Biochemist: The target is an NADPH-dependent FMN reductase from Paenibacillaceae.

Target sequence: MAIITVISGSPTESSRLNGLLQEVRKTVQSEGWEYHEIQVRQLPPEDLVYTRFDSPAILEANRIIAKSDAVVVATPIYKASYTGVLKSFLDLIPQKGLEKKIVLPLAIGGTIAHLLAIDYALKPVLSALGANHIFTGVYALDTQVTRLEGGGFELAEELQARLQQSLAEWVHAVKGTAKETKEAKSL

Starting minibinder: MKKLSKSEILDIIEKLRAAIEYLYQFIESLIENSDDAEKEAEFISPIERALRIISALERIISELAKQL

Predicted starting complex, target first:
Amino acid sequence: MAIITVISGSPTESSRLNGLLQEVRKTVQSEGWEYHEIQVRQLPPEDLVYTRFDSPAILEANRIIAKSDAVVVATPIYKASYTGVLKSFLDLIPQKGLEKKIVLPLAIGGTIAHLLAIDYALKPVLSALGANHIFTGVYALDTQVTRLEGGGFELAEELQARLQQSLAEWVHAVKGTAKETKEAKSL
Amino acid sequence: MKKLSKSEILDIIEKLRAAIEYLYQFIESLIENSDDAEKEAEFISPIERALRIISALERIISELAKQL
Repeated sequence: MAIITVISGSPTESSRLNGLLQEVRKTVQSEGWEYHEIQVRQLPPEDLVYTRFDSPAILEANRIIAKSDAVVVATPIYKASYTGVLKSFLDLIPQKGLEKKIVLPLAIGGTIAHLLAIDYALKPVLSALGANHIFTGVYALDTQVTRLEGGGFELAEELQARLQQSLAEWVHAVKGTAKETKEAKSL
Repeated sequence: MKKLSKSEILDIIEKLRAAIEYLYQFIESLIENSDDAEKEAEFISPIERALRIISALERIISELAKQL
């Protein structure tokens, strides 16, 4: 039984990023794993802006991350980078708060020119938080995610293939960690 | 088997860094030549594959650096 947390840095409720997150949710649910989602925009804005490390909402979010085996860090691209909303929460994660977590970055943007924001902007912050098992991640173009009229999203075939491959590899790595934890407890 | 000298390790690291630089130049070329949405979508996969190779090379460099 693995515990998975998604950190979503979208400042808006209707972001196309949610098309990627629906696939993450489906994958985690198909494994029967525990799923948590931290929507940073739903945390108290004053706690984020004024760096209230002892906020009950921030402490609870960090408690959930601390118990997780793996973390998905998902963001739309704003101004060639991950969002300020996401960064305001990442600043409140304790030192080494991502240590031993298997991290999967996901981003969505309007142009391939910003694809490297994952590597140049996001991953250095994740590494500074102690993450040493960070997957390459998946970059989606806005045009590859279509909002469906009744809710939900349709992903272009090319994006679906890349995302499914990355999720499969990530799940495999998480299963390796869960096996190691179970063997350690049985000693 | 012969253990590599410090100078041999540094030479290997330099060659790996040159390969990484070439891969970033390849990525930049794909980005520069992606002049419509169809090409942008087509070029993401080879770019992500190049980034996977870069990540692997960086891990090798890190392990070699531990031997200095």

All structures and binding outcomes here are computed predictions, not measurements.

So if I introduce Phe43→Met/Ile44→Ser into the binder, does binding go down?

Structural biologist: Yes, predicted binding drops sharply. On the binder's second helix, Phe43 only grazes the target, but Ile44 nestles against the target's Ile112, Leu115, Leu141 and Arg162. The mutant has no reliable pose, plausibly because a small, polar serine cannot cover that greasy patch.

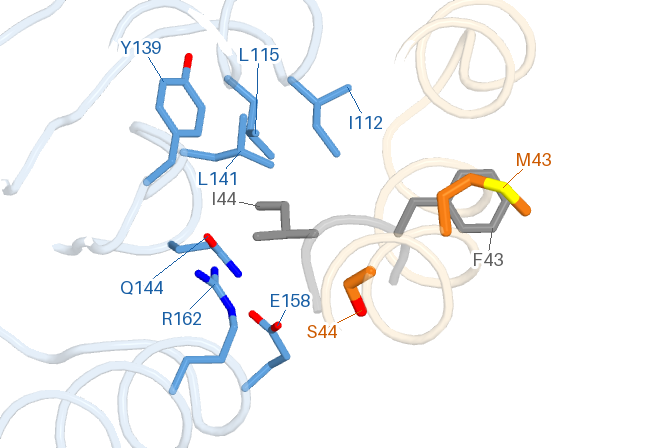
Phe43→Met/Ile44→Ser near target Ile112, Leu115 and Leu141, with old side chains gray, new ones orange and target residues blue. Each close-up shows one of several predicted models, with close polar atoms joined by dashes; some don't hold up in repeat predictions, and the text doesn't count them.

Biochemist: Would Glu40→Leu/Glu48→His be considered affinity-maturing?

Structural biologist: No, predicted affinity stays flat. Leu40 and His48 still touch target Ile112 and Arg162, respectively, but the glutamates' hydrogen bonds and the salt bridge to Arg162 disappear. New contacts from binder Tyr24 to target Leu116 and Asp119 may compensate.

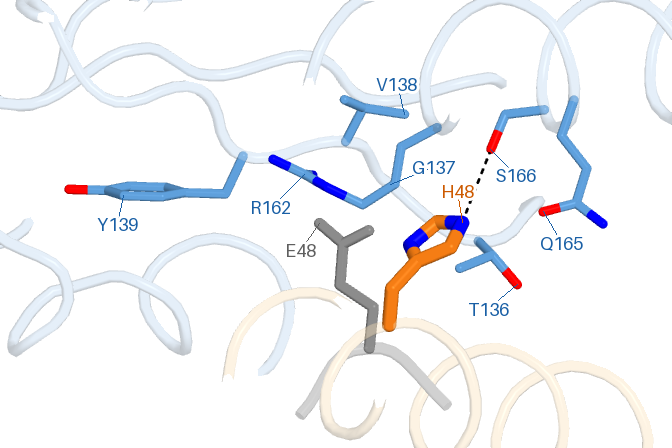
Glu48→His beside target Tyr139 and Arg162.

Biochemist: Say what Ser34→Tyr/Glu48→Thr does to the interaction.

Structural biologist: Nothing notable; the modelled interaction holds, and the starting design stays. Tyr34 leans on target Ile112, while Thr48 touches target Arg162 without a salt bridge. Again, that bridge looks dispensable.

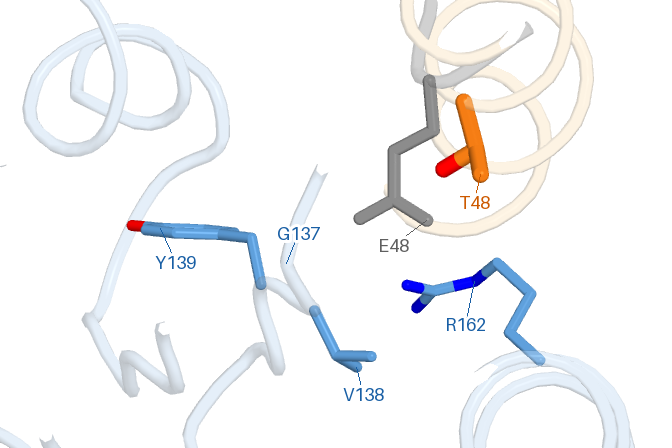
Glu48→Thr beside target Tyr139 and Arg162.

Biochemist: Does the Ile44→Asn/Leu51→Gln mutant bind less well than the best design so far?

Structural biologist: Yes, far less well in the prediction, with no trustworthy placement. Binder Leu51 normally rests on target Leu116 and Thr136. Making both it and Ile44 polar probably strips the second helix of its hydrophobic grip.

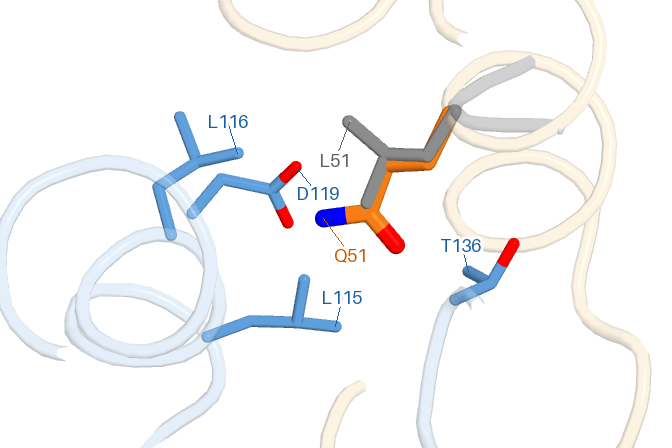
Leu51→Gln overlaid on the earlier design's pose, near target Leu116 and Thr136.

Biochemist: For deciding what to keep, should Glu48→Arg/Leu51→Phe bind worse than the best design so far?

Structural biologist: Yes, it is expected to be far worse. Arg48 would face target Arg162, replacing attraction with repulsion, and Phe51 may be too bulky for leucine's place. Without a dependable pose, both explanations are inferences.

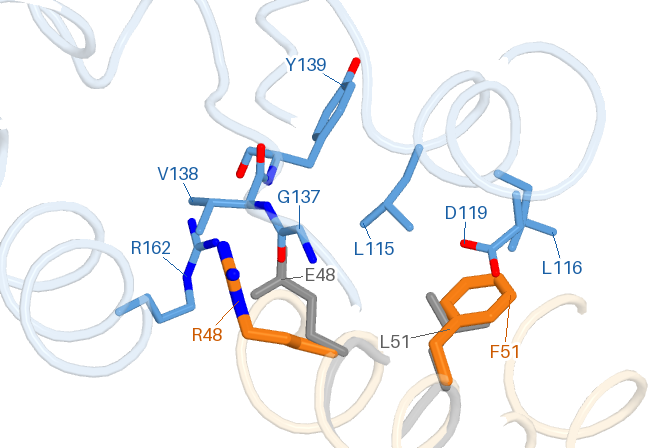
Glu48→Arg/Leu51→Phe overlaid on the earlier pose, near target Leu116 and Arg162.

Biochemist: Is Ile47→Tyr/Leu51→Met a stronger or weaker binder?

Structural biologist: Much weaker, by prediction. Binder Ile47 originally fits against target Ile112 and Leu115, and the mutant finds no convincing arrangement. Tyrosine may crowd that spot, though methionine at 51 could share the blame.

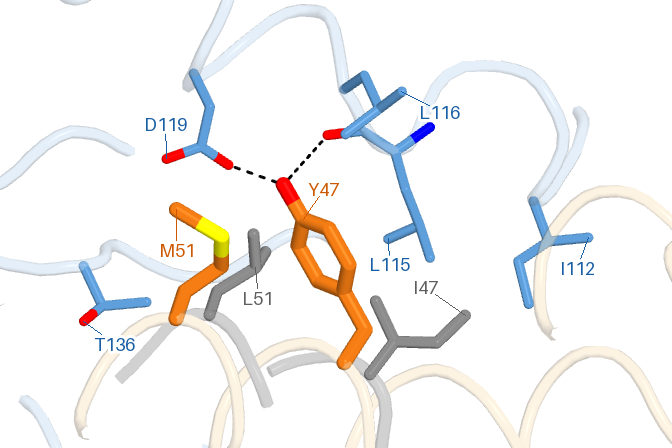
Ile47→Tyr/Leu51→Met near target Ile112, Leu115 and Leu116.

Biochemist: If I introduce Glu40→Ile/Ile44→Ser/Arg52→His, does binding go down?

Structural biologist: Yes, predicted binding drops, and the binder shifts. Ser44 hydrogen-bonds to target Glu158 but gives up isoleucine's hydrophobic contacts. Ile40 loses the hydrogen bonds to target Thr111 and Ile112, and His52 loses the salt bridge to target Glu169. Any of these losses could contribute.

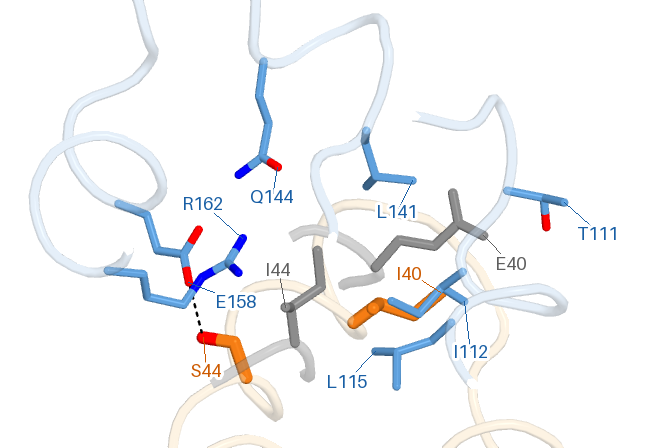
Glu40→Ile/Ile44→Ser near target Thr111, Ile112 and Glu158.

Biochemist: Would Ile31→Ala/Arg52→Met mature affinity?

Structural biologist: No, it erodes computed affinity and leaves the pose uncertain. Ile31, on the binder's first helix, covers target Ile112 and Ala113, which alanine is probably too short to do. Methionine also cannot replace the charge pairing with target Glu169.

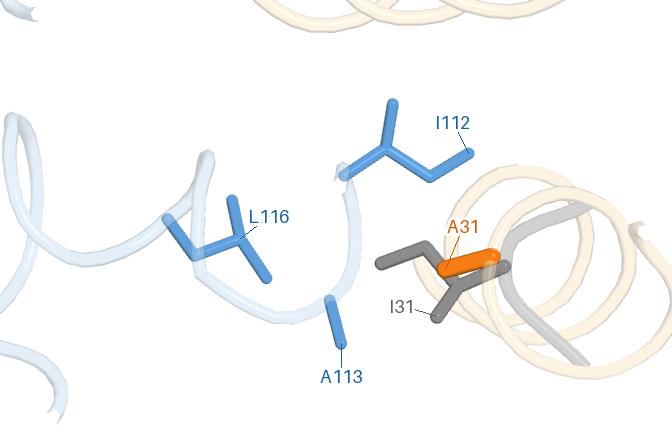
Ile31→Ala near target Ile112, Ala113 and Leu116.

Biochemist: What does Ala41→Ile/Ile44→Phe do to the interaction?

Structural biologist: It tightens the modelled interaction, making this the best design so far. Phe44 keeps isoleucine's partners and also reaches target Tyr139 and Glu158. Ile41 settles against target Gln144 and Glu158, which alanine hardly reached. The larger side chains seem to fill this surface better, despite hydrogen bonds lost from binder Glu40 and Glu48.

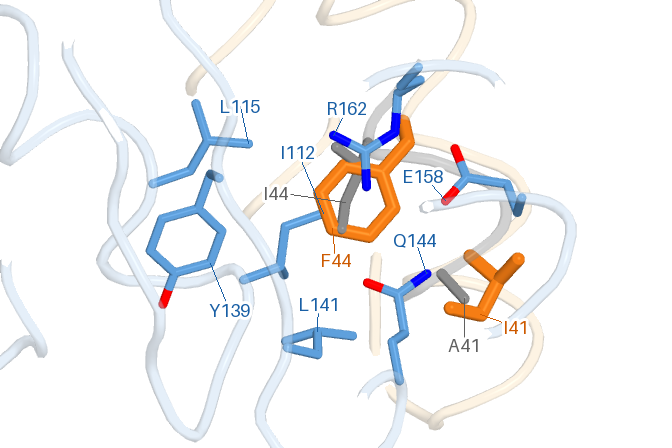
Ala41→Ile/Ile44→Phe near target Tyr139, Leu141, Gln144 and Glu158.

Biochemist: With Asp35→Val/Ser55→Thr added, does that design bind less well?

Structural biologist: No, it is predicted to bind better, and both mutations carry forward. Ser55 only brushes target Ile134 and Thr136, whereas Thr55 hydrogen-bonds to Thr136, perhaps because branching steadies its hydroxyl. Position 35 makes no lasting target contact either way, though an indirect effect is possible.

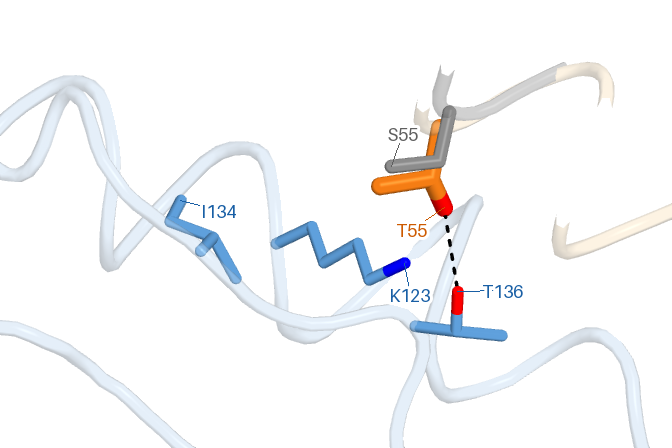
Ser55→Thr near target Ile134 and Thr136.

Biochemist: Should Phe44→Arg/Leu51→Gln bind worse than the best design so far?

Structural biologist: Yes, the prediction is far worse, with no credible pose. Arginine would bring a charge into the hydrophobic patch beside target Arg162, while glutamine replaces the leucine lying on target Thr136. This resembles the earlier polar substitutions at these positions.

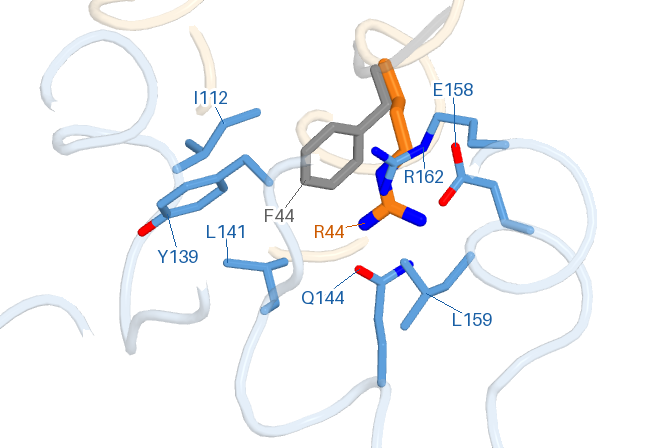
Phe44→Arg overlaid on the earlier pose, near target Tyr139, Leu141 and Arg162.

Biochemist: Is Glu28→Trp/Arg52→Lys stronger or weaker?

Structural biologist: Weaker, as modelled, and the contacts don't explain why. Trp28 retains a hydrogen bond to target Tyr120 and lies against it and Leu116, while Lys52 preserves the salt bridge to target Glu169.

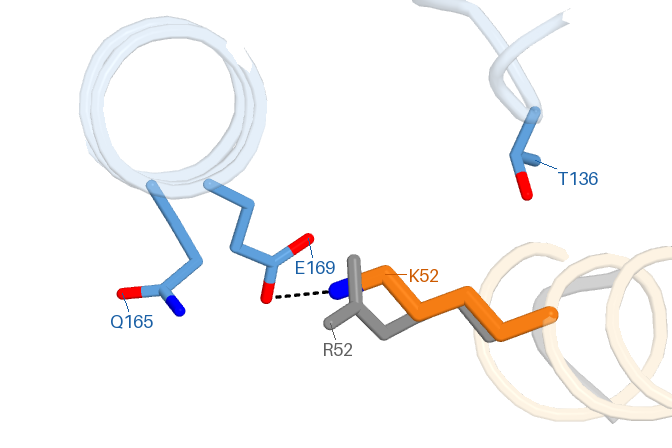
Arg52→Lys near target Thr136, Gln165 and Glu169.

Biochemist: And if I introduce Glu48→Asp/Ile54→Val, does binding go down?

Structural biologist: No, predicted binding goes up, so both are kept. Asp48 touches target Arg162 as glutamate did, and position 54 has no steady target partner. The benefit may be indirect: binder Glu40 regains a hydrogen bond to the backbone of target Ile112, and binder Arg52 now rests against target Thr136 and Gln165.

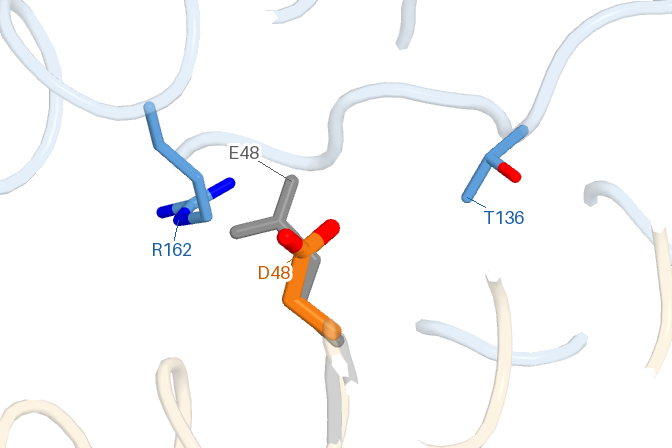
Glu48→Asp near target Thr136 and Arg162.

Biochemist: Would Glu38→Gly/Arg59→Trp/Ser62→Asn count as affinity-maturing?

Structural biologist: Yes, it matures predicted affinity, and all three carry forward. Arg59 touched target His133 and hydrogen-bonded to the backbone of Asn132. Trp59 spreads across His133, Ile134 and Phe135 in that target loop and bonds to Ile134's backbone, while Asn62 takes over bonding to Asn132. A broad ring with a hydrogen-bond donor plausibly suits this loop. Gly38, in a binder loop, makes no stable contact, but the three effects can't be separated.

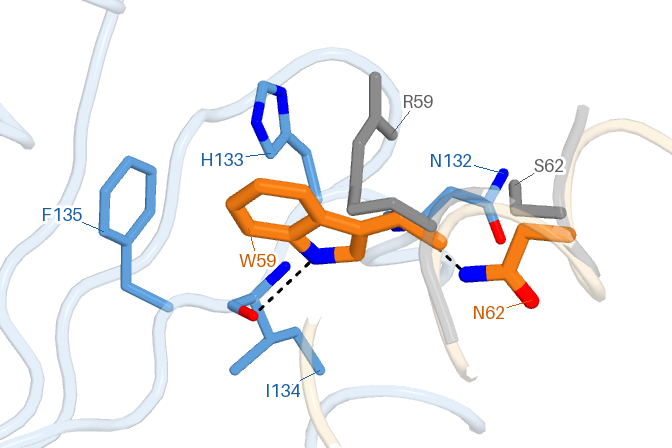
Arg59→Trp/Ser62→Asn beside target Asn132, His133, Ile134 and Phe135.

Biochemist: Say what Glu14→Arg/Ile20→Gln/Ser34→Gly does to the interaction.

Structural biologist: It greatly loosens the predicted interaction, leaving no reliable pose. These first-helix positions have little or no target contact, with only Ser34 skimming target Ile112. Glycine, or the loss of hydrophobic Ile20, might instead destabilize the binder's own fold.

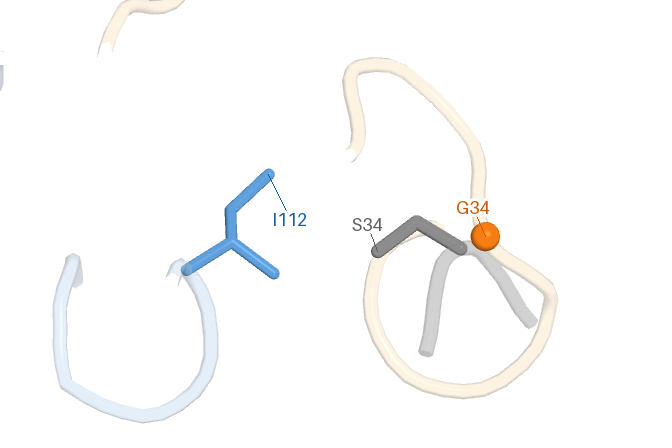
Ser34→Gly overlaid on the earlier pose, near target Ile112.

Biochemist: Which design is best overall?

Structural biologist: The one carrying Asp35→Val/Glu38→Gly/Ala41→Ile/Ile44→Phe/Glu48→Asp/Ile54→Val/Ser55→Thr/Arg59→Trp/Ser62→Asn. It is predicted to bind far better than the start, with a confidently modelled interface.

Its sequence: MKKLSKSEILDIIEKLRAAIEYLYQFIESLIENSVDAGKEIEFFSPIDRALRIVTALEWIINELAKQL

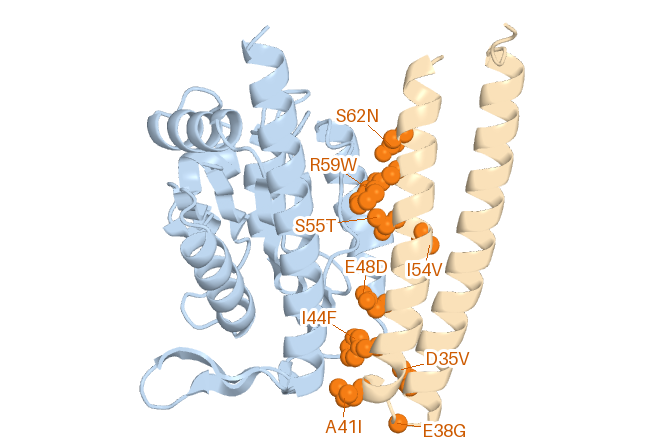
The final complex, with the target pale blue, the binder pale orange and side chains that differ from the start as orange spheres.

Biochemist: So what does this target want from a binder?

Structural biologist: The predictions favor a hydrophobic center, with phenylalanine at binder position 44 against target Ile112, Leu115, Tyr139 and Leu141, flanked by the binder's aliphatic Ile41, Ile47 and Leu51. From the first helix, Tyr24, Ile27 and Ile31 together cover target Ile112, Leu116 and Tyr120.

Around that center, they favor Arg52 paired with target Glu169, Thr55 bonded to target Thr136, and Trp59 and Asn62 along the target loop from Asn132 to Phe135. Position 48 appears more tolerant, with aspartate in the best design.

They disfavor polar residues at 44, arginine facing target Arg162, a shortened side chain at 31, and replacements of Ile47, Leu51 or Arg52. Changes that could unsettle the binder's helices also look risky. Since every mutant combines mutations, each single-position preference remains an inference.